The target is a polyketide cyclase from Paenibacillus.

Target sequence: MEIGVKMAVDAPKETIWEHYINQEKRVLWEEDLEELQFDGEVKNGTTGRMKLKDMPAMDFVLSKIVDNEIYHDKYSIPNVGTVYFCHDITEEDGQLYVRHSIRSDEDNEIVLNVLTQISSDFPKVLWKLKKVVEA

Starting minibinder sequence: GWKFFLTVKASNAVDKALKAGKLDEEKIVKEIVKKGKKYKRKNGQKVDEKEIEADVRNMLGALLQLRANNN

This is the structural model for those sequences.
Amino acid sequence: MEIGVKMAVDAPKETIWEHYINQEKRVLWEEDLEELQFDGEVKNGTTGRMKLKDMPAMDFVLSKIVDNEIYHDKYSIPNVGTVYFCHDITEEDGQLYVRHSIRSDEDNEIVLNVLTQISSDFPKVLWKLKKVVEA
Amino acid sequence: GWKFFLTVKASNAVDKALKAGKLDEEKIVKEIVKKGKKYKRKNGQKVDEKEIEADVRNMLGALLQLRANNN
């Protein structure tokens, strides 16, 4: 299953992209972020670490990367399984859109509850990214 | 953010408790609620203990069901 939010964003796609891959720009909209490390180039299969404030570092794998378009990272969570955080930059009729979504390979009501709780702040977080990149 | 933090903390707490051979649900709730309140205060966020506790209990209940279902 996959759930998320989408907003129109009036900024260049390259600018939006830099706010996912550059820690100094990502902290402007992801306030809890303390560290973002990639174990190589930002591409499919690259491993890395993300540290949020007051949390242990979490290991991720970049599950799908298309420069300036697709930034997906995945985490293994005990009892939940693999969870994908999906960030997509698309264009429709000259308007750019950004989608933030969470995905699991599971499709049941319990996993839906978990994903709903994790993603409950996605509208506010995406709106903050929008304001930062449009400024 | 906070909700992903909650999910990871609750899942780790369940695994630790079951590995130790005893699951005390109320102890886990209390510990995670305490850390959640500290997190929100440090980040200048509103601290609503009833809301935090409800979120923790809902997430913990979901994780226990997933484990019981052998997912």
């Amino acid at each position: 299953m996959e759930i998320g939010v989408k907003m129109a964003v009036d900024a260049p796609k390259e600018t939006i992209w830099e706010h996912y891959i550059n820690q100094e720009k990502r902290v402007l909209w992801e306030e809890d972020l303390e560290e973002l490390q990639f174990d190589g180039e930002v591409k499919n299969g690259t491993t890395g670490r993300m540290k949020l404030k007051d949390m242990p570092a979490m290991d991720f794998v970049l599950s799908k990367i298309v420069d300036n378009e697709i930034y997906h990272d995945k985490y293994s969570i005990p009892n939940v399984g693999t969870v994908y955080f999906c960030h997509d930059i698309t264009e429709e009729d000259g308007q750019l859109y950004v989608r933030h979504s969470i995905r699991s390979d599971e499709d049941n009501e319990i996993v839906l509850n978990v994903l709903t709780q994790i993603s409950s702040d996605f509208p506010k977080v995406l709106w903050k990214l929008k304001k930062v990149v449009e400024a | 953010g906070w909700k992903f933090f909650l999910t990871v903390k609750a899942s780790n707490a369940v695994d630790k408790a079951l590995k130790a051979g005893k699951l005390d649900e109320e102890k886990i709730v209390k510990e995670i609620v305490k850390k959640g309140k500290k997190y929100k205060r440090k980040n200048g966020q509103k601290v609503d203990e009833k809301e935090i506790e409800a979120d923790v209990r809902n997430m913990l209940g979901a994780l226990l069901q997933l484990r019981a279902n052998n997912n």

Every structure here, and every gain, loss or tie, is computed rather than measured.

## Step 1: Asn43Asp

We begin in the binder's second helix, where Asn43 only grazes the target's Asp32 and Lys53. With Asn43Asp, predicted affinity falls, so the starting design stays our baseline. The variant has no reliable pose to inspect, but a negative charge near Asp32 would plausibly be repelled.

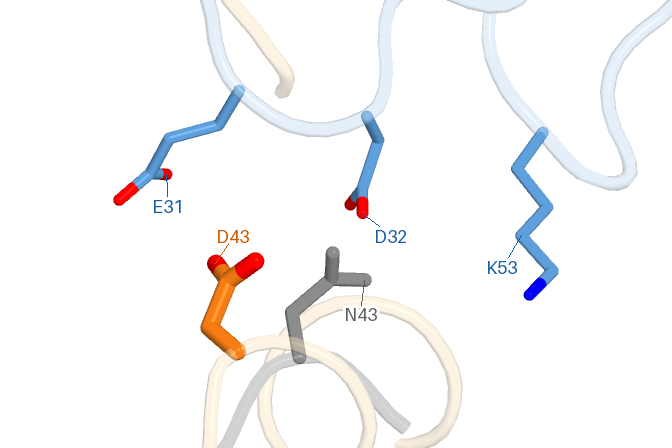
Asn43Asp, with the old side chain in gray, the new one in orange, and target residues Glu31, Asp32 and Lys53 in blue. Only one of the repeated predictions is pictured each time, with dashes for its possible hydrogen bonds; the text goes by what most predictions agree on, which may be fewer bonds.

## Step 2: Phe4Gln

In the binder's first helix, Phe4 rests against the target's Met58, Ile77, Phe85 and Ile118. The model says Phe4Gln greatly weakens the interface, and we leave it behind. The binder can no longer be placed with confidence, probably because a polar amide is a poor partner for this hydrophobic patch.

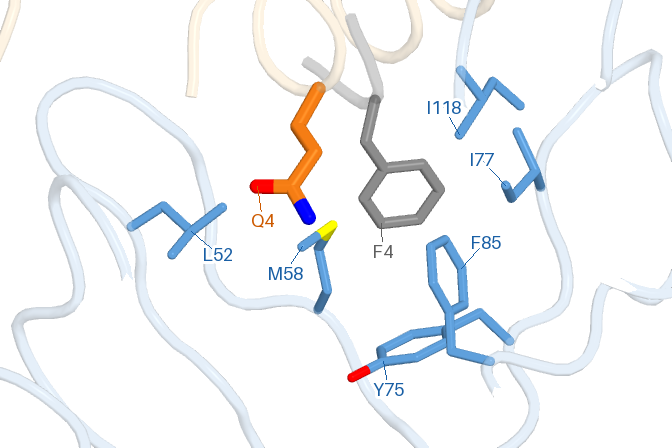
Phe4Gln among target residues including Met58, Ile77, Phe85 and Ile118.

## Step 3: Gln65Tyr

Over in the third helix, the binder's Gln65 lies against the target's Ile110. Under the Gln65Tyr variant, the interaction is predicted to be disfavoured, and the baseline stands. The pose is uncertain, so we can only suspect that the bulky ring fits poorly.

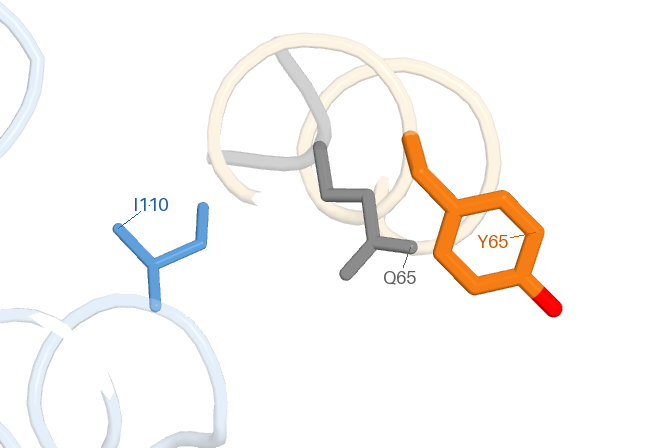
Gln65Tyr beside the target's Ile110.

## Step 4: Ala62Leu

One turn away, the binder's Ala62 scarcely reaches the target's Ile110, Asn113 and Val114. If Ala62Leu is applied, binding is expected to go up sharply, and this becomes the baseline.

Leucine now packs against all of those residues, apparently filling space along the target helix that a methyl group leaves open. Elsewhere, the binder's Lys3 gains a hydrogen bond to the target's Gln117, while binder Arg67 stops packing against target Asn79.

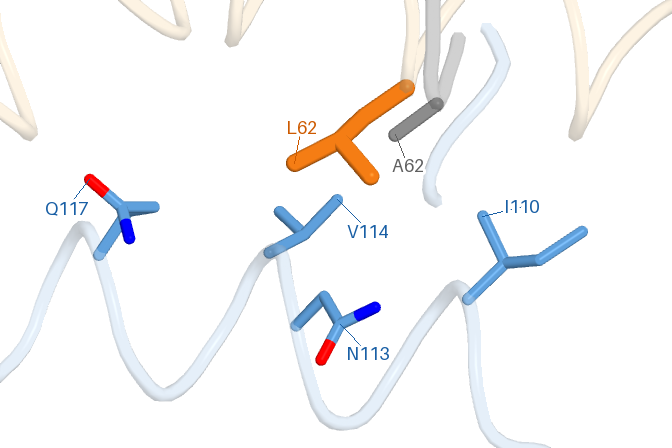
Ala62Leu with the target's Ile110, Asn113, Val114 and Gln117.

## Step 5: Gln65Leu

With Leu62 in place, the binder's Gln65 still leans on the target's Ile110. The Gln65Leu variant is predicted to bind less avidly than the baseline, so we drop it. Leucine touches the same isoleucine, and the contacts don't explain the loss.

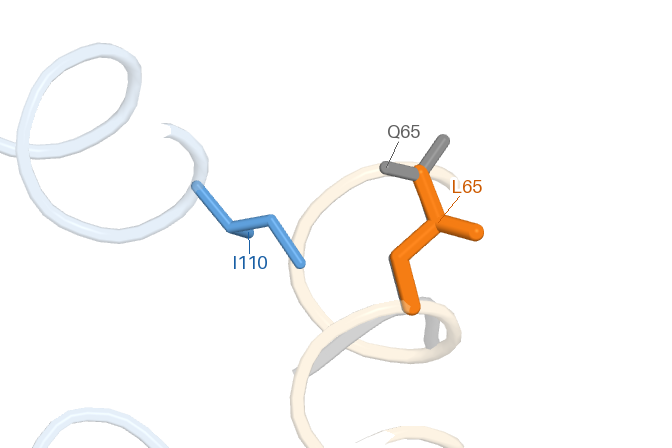
Gln65Leu beside the target's Ile110.

## Step 6: Asn58Leu

Asn58, also in the binder's third helix, currently just brushes the target's Gln117. With Asn58Leu, computed affinity stays about where it is, and we keep asparagine. Leucine does pack against Gln117, and binder Arg67 settles back against target Asn79, so notice that added contact need not bring a predicted gain.

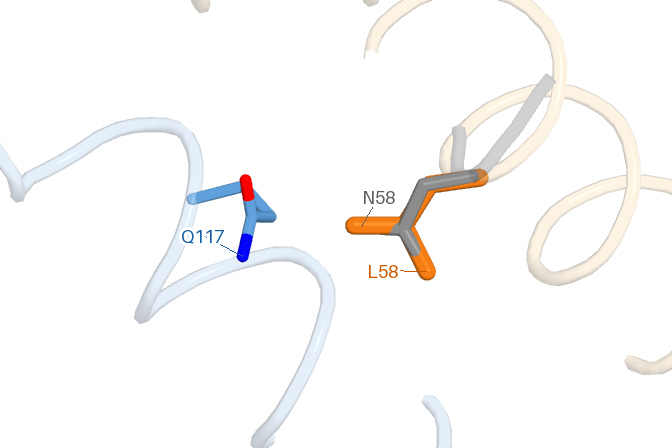
Asn58Leu beside the target's Gln117.

## Step 7: Lys3Leu and Gln65Trp

Here two mutations arrive together. In the binder's first helix, Lys3 packs against and hydrogen-bonds to the target's Gln117, while binder Gln65 touches target Ile110. The model says Lys3Leu with Gln65Trp severely weakens the interface, and neither is kept.

No trustworthy pose emerges. Leucine cannot make lysine's side-chain hydrogen bond, and tryptophan may be too bulky, but we can't divide the blame.

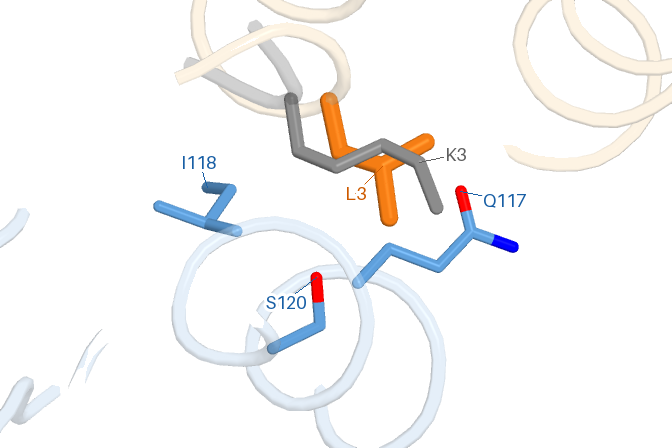
Lys3Leu with the target's Gln117, Ile118 and Ser120.

## Step 8: Asp15Glu

Further along the first helix, the binder's Asp15 sits against Pro78 in a target loop. Under the Asp15Glu variant, the modelled interaction is essentially unaffected, so the baseline holds. The longer glutamate keeps the proline contact and adds a hydrogen bond to the target's Asn79. Perhaps that bond only repays the cost of displacing water and ordering a flexible side chain.

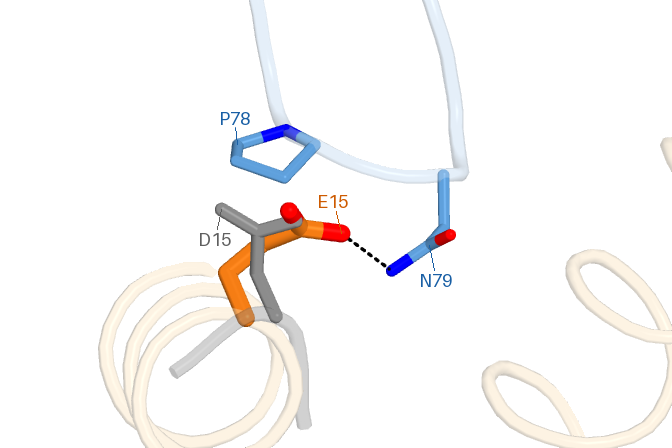
Asp15Glu with the target's Pro78 and Asn79.

## Step 9: Arg67Ala

Near the end of the third helix, the binder's Arg67 hydrogen-bonds to the target's Asn79. If Arg67Ala is applied, predicted binding goes up, and we carry it forward.

Alanine hardly touches Asn79, but its neighbours take over. Binder Leu66 gains packing against target Asn79 and Val111, and binder Asn70 hydrogen-bonds to the Asn79 backbone, although binder Ser11 loses its packing against target Pro78. Removing the long arginine may let this end of the helix sit more snugly.

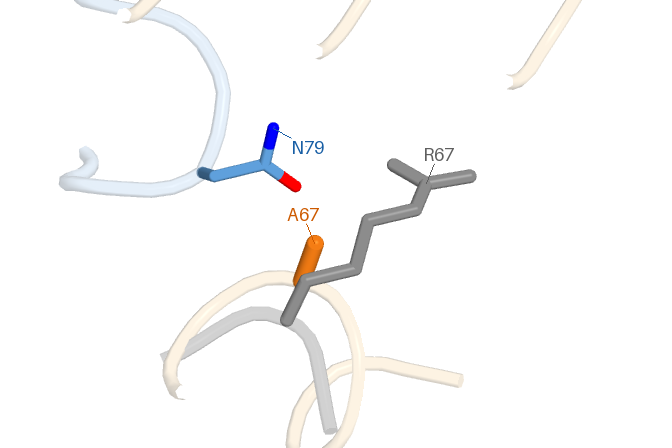
Arg67Ala beside the target's Asn79.

## Step 10: Lys9Gln and Asn43Arg

Lys9, in the binder's first helix, hydrogen-bonds to the backbone of the target's Asp54, while binder Asn43 skims target Glu31, Asp32 and Lys53. The variant with Lys9Gln and Asn43Arg is expected to bind more avidly than the baseline, and replaces it.

Arg43 forms salt bridges with Asp32 and Asp54 and a hydrogen bond to the Lys53 backbone, while Gln9 makes only glancing contact. The binder's Phe5 and Lys38 let go of Asp54, but binder Phe4 picks up target Met55, and binder Asn58 hydrogen-bonds to target Gln117. A positive charge between two acids is an appealing explanation, and fits the loss with aspartate at 43, but neither mutation is tested alone.

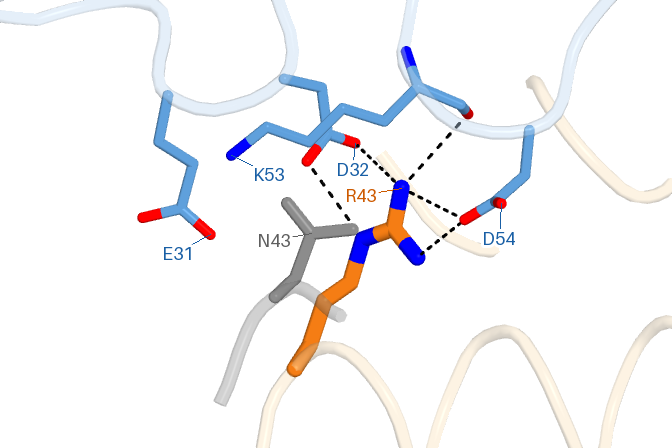
Asn43Arg with the target's Glu31, Asp32, Lys53 and Asp54.

## Step 11: Ser11Ala

The binder's Ser11, in the first helix, hydrogen-bonds to the backbone of the target's Pro78. With Ser11Ala, predicted affinity holds roughly steady, and serine stays. Alanine packs against the proline instead, which may make up for the missing bond.

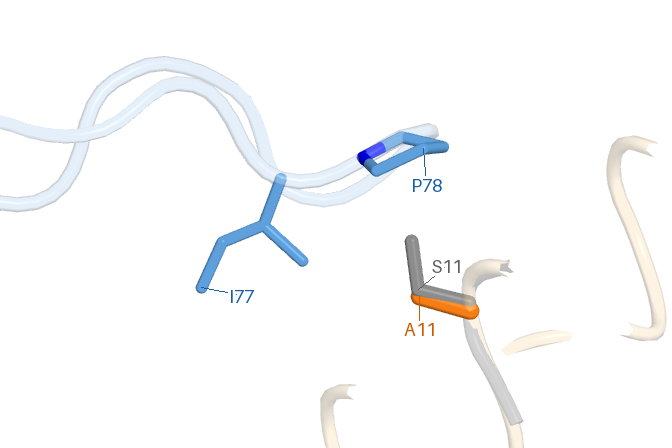
Ser11Ala with the target's Ile77 and Pro78.

## Step 12: Gln65Lys

We return to the binder's Gln65 and its contact with the target's Ile110. The model says Gln65Lys leaves the interface about as strong, so the baseline is unchanged. Lysine also lies against Ile110, presumably because, like glutamine, it offers a flexible carbon chain with a polar tip.

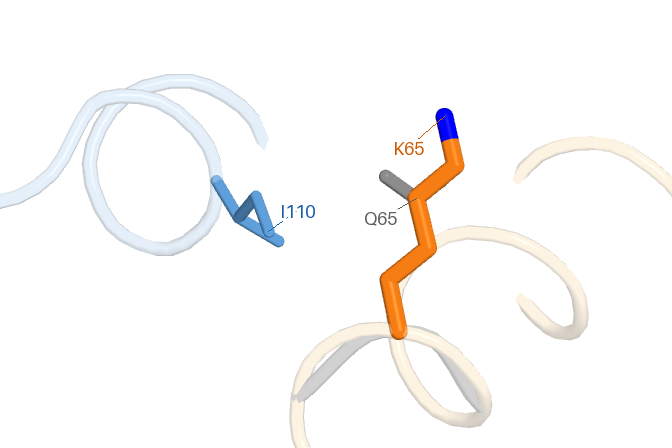
Gln65Lys beside the target's Ile110.

## Step 13: Gln65Leu

Now leucine replaces the binder's Gln65 again, beside the same target Ile110 but in a design that has changed since step 5. The Gln65Leu variant is predicted to bind about as well as the baseline, and isn't adopted. Leucine only grazes Ile110 here. The earlier penalty seems to depend on the rest of the binder, though the contacts don't tell us how.

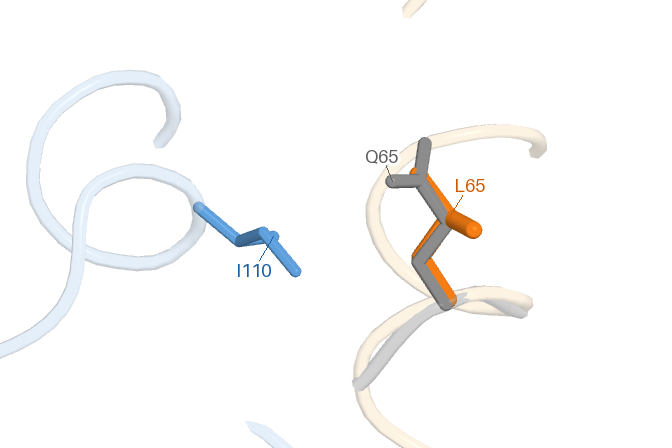
Gln65Leu with the target's Ile110.

## Step 14: Phe4Leu

By now the binder's Phe4 nestles among the target's Leu52, Met55, Met58, Phe85 and Ile118. If Phe4Leu is applied, computed binding stays about flat, and we retain phenylalanine. Of those contacts, leucine keeps only Ile118. Recall the large loss with glutamine: hydrophobic character seems to matter more here than the ring itself.

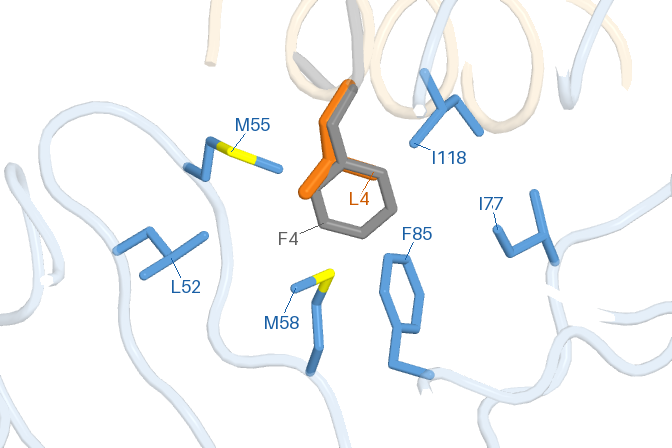
Phe4Leu among target residues including Leu52, Met55, Met58, Phe85 and Ile118.

## Step 15: Met59Lys and Gln65Val

Both mutations lie in the binder's third helix, where Met59 rests on the target's Gln117 and Gln65 on the target's Ile110. The variant with Met59Lys and Gln65Val is expected to bind far less avidly than the baseline, and we discard it.

Valine still touches Ile110. Lys59 hydrogen-bonds to Gln117, while the binder's Lys3 loses its own bond to that residue. A partly buried charge could be costly, and so could valine's poor fit to a helix; this step can't separate them.

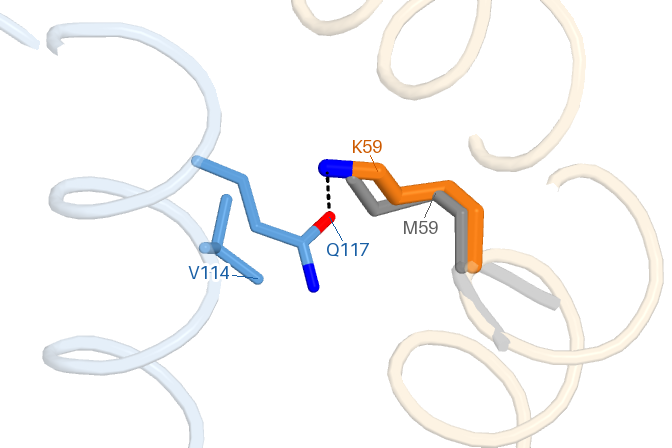
Met59Lys with the target's Val114 and Gln117.

## Step 16: Phe5Asp

Back in the first helix, the binder's Phe5 lies against the target's Met55. With Phe5Asp, predicted affinity falls steeply, so phenylalanine stays.

Aspartate still contacts Met55, and binder Met59 gains contact with target Val114. But binder Phe4 loses target Leu52 and Met55, and binder Asn58 loses its bond to target Gln117. A carboxylate probably suits neither the oily methionine nor the target's neighbouring Asp54.

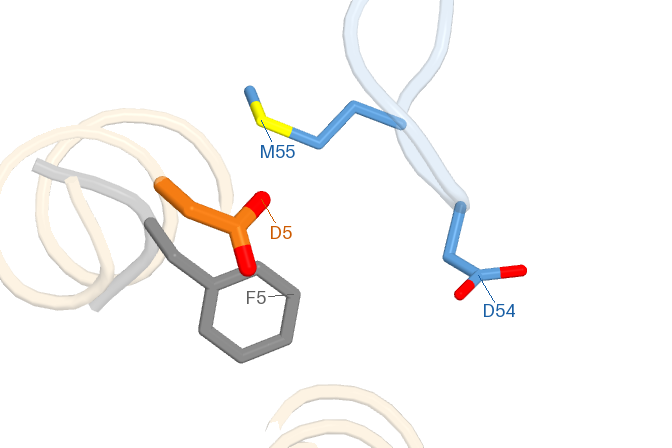
Phe5Asp with the target's Asp54 and Met55.

## Step 17: Lys3Phe

The binder's Lys3 both packs against and hydrogen-bonds to the target's Gln117. The model says Lys3Phe leaves the strength of the interface essentially intact, and the baseline remains. The ring keeps the packing without the bond. That suggests the bond is dispensable, and its loss is unlikely by itself to explain steps 7 and 15.

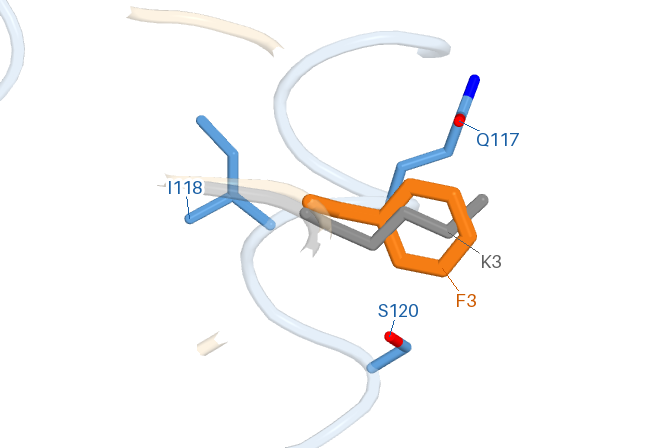
Lys3Phe with the target's Gln117, Ile118 and Ser120.

## Step 18: Phe4Leu and Ser11Ala

Two familiar mutations now come together, at binder Phe4 in the target's hydrophobic patch and at binder Ser11, bonded to the backbone of target Pro78. Under the variant with Phe4Leu and Ser11Ala, the interaction is predicted to be largely unaffected, and we keep neither. Leucine contacts the target's Met55 and Ile118, and alanine rests on Pro78, so nonpolar packing appears sufficient at both sites at once.

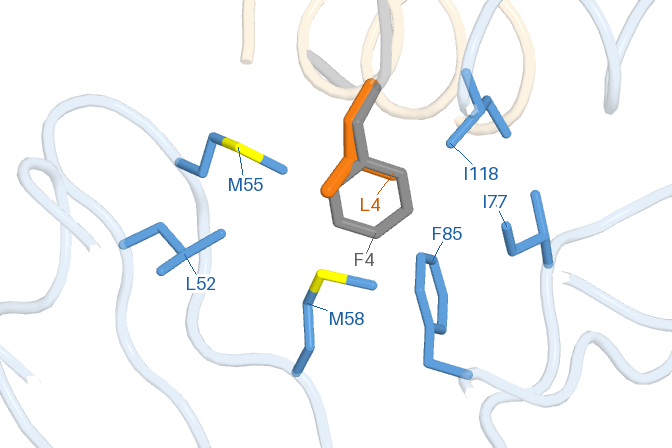
Phe4Leu among target residues including Met55, Met58, Phe85 and Ile118.

## Step 19: Phe4Leu and Leu63Val

The binder's Phe4 starts in that same patch, while its third-helix Leu63 lightly brushes the target's Pro78, Asn79, Val80 and Val114. If Phe4Leu and Leu63Val are applied, modelled binding stays roughly level, and the baseline stands.

Leu4 again meets target Met55 and Ile118, and Val63 just grazes Asn79 and Val80. Binder Met59 gains packing against Val114, and binder Ala67 takes over from Leu66 against Asn79. Position 63 may be peripheral enough to tolerate a smaller side chain.

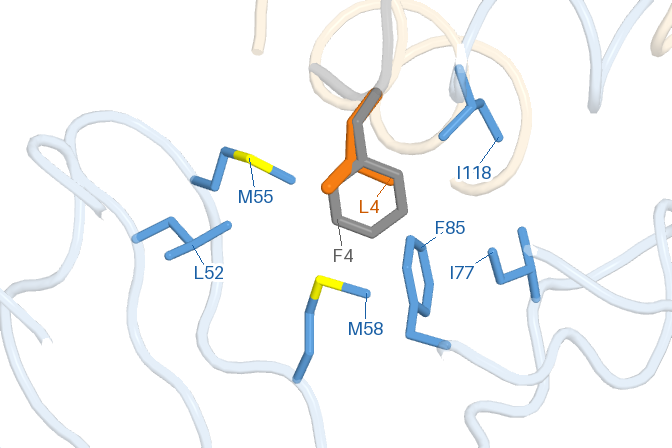
Phe4Leu with the target's Leu52, Met55, Met58, Ile77, Phe85 and Ile118.

## What this target wants

The best design overall comes from step 10. It carries Lys9Gln, Asn43Arg, Ala62Leu and Arg67Ala, has a confidently modelled interface, and is predicted to bind far better than the start.

Final sequence: GWKFFLTVQASNAVDKALKAGKLDEEKIVKEIVKKGKKYKRKRGQKVDEKEIEADVRNMLGLLLQLAANNN

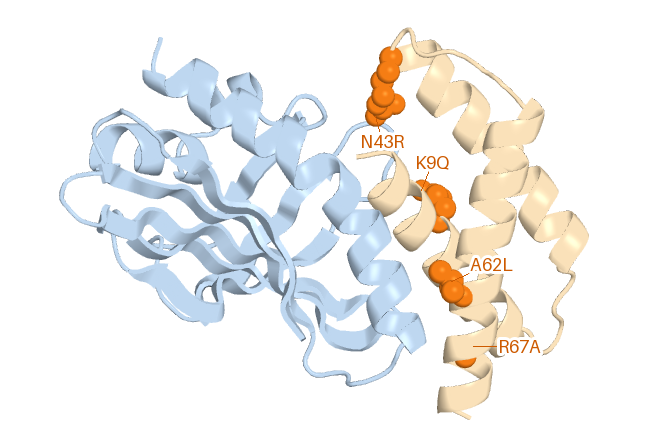
The whole final complex, with the target in pale blue, the binder in pale orange, and side chains that differ from the start as orange spheres.

So what should you take away? The predictions favour hydrophobic side chains in two places. In the binder's first helix, phenylalanine or leucine at 4 meets the patch around the target's Ile118, and Phe5 covers the target's Met55. In the third helix, Leu62 lies along the target's Ile110, Asn113 and Val114, supported by binder Leu66. A small alanine at 67 is preferred to arginine, perhaps because it lets its neighbours engage the target's Asn79 loop.

Near the target's Asp32 and Asp54, the predictions favour a design with positive charge, supplied by binder Lys42 and Arg43, although the gain with Arg43 is seen only alongside Lys9Gln. Individual hydrogen bonds at binder positions 3, 11 and 15 seem to matter little, and nothing tried at 65 beats glutamine.

Finally, the predictions argue against glutamine at binder position 4, aspartate at 5 or 43, and tyrosine at 65. They also strongly disfavour Lys3Leu with Gln65Trp and Met59Lys with Gln65Val, verdicts that belong to the pairs.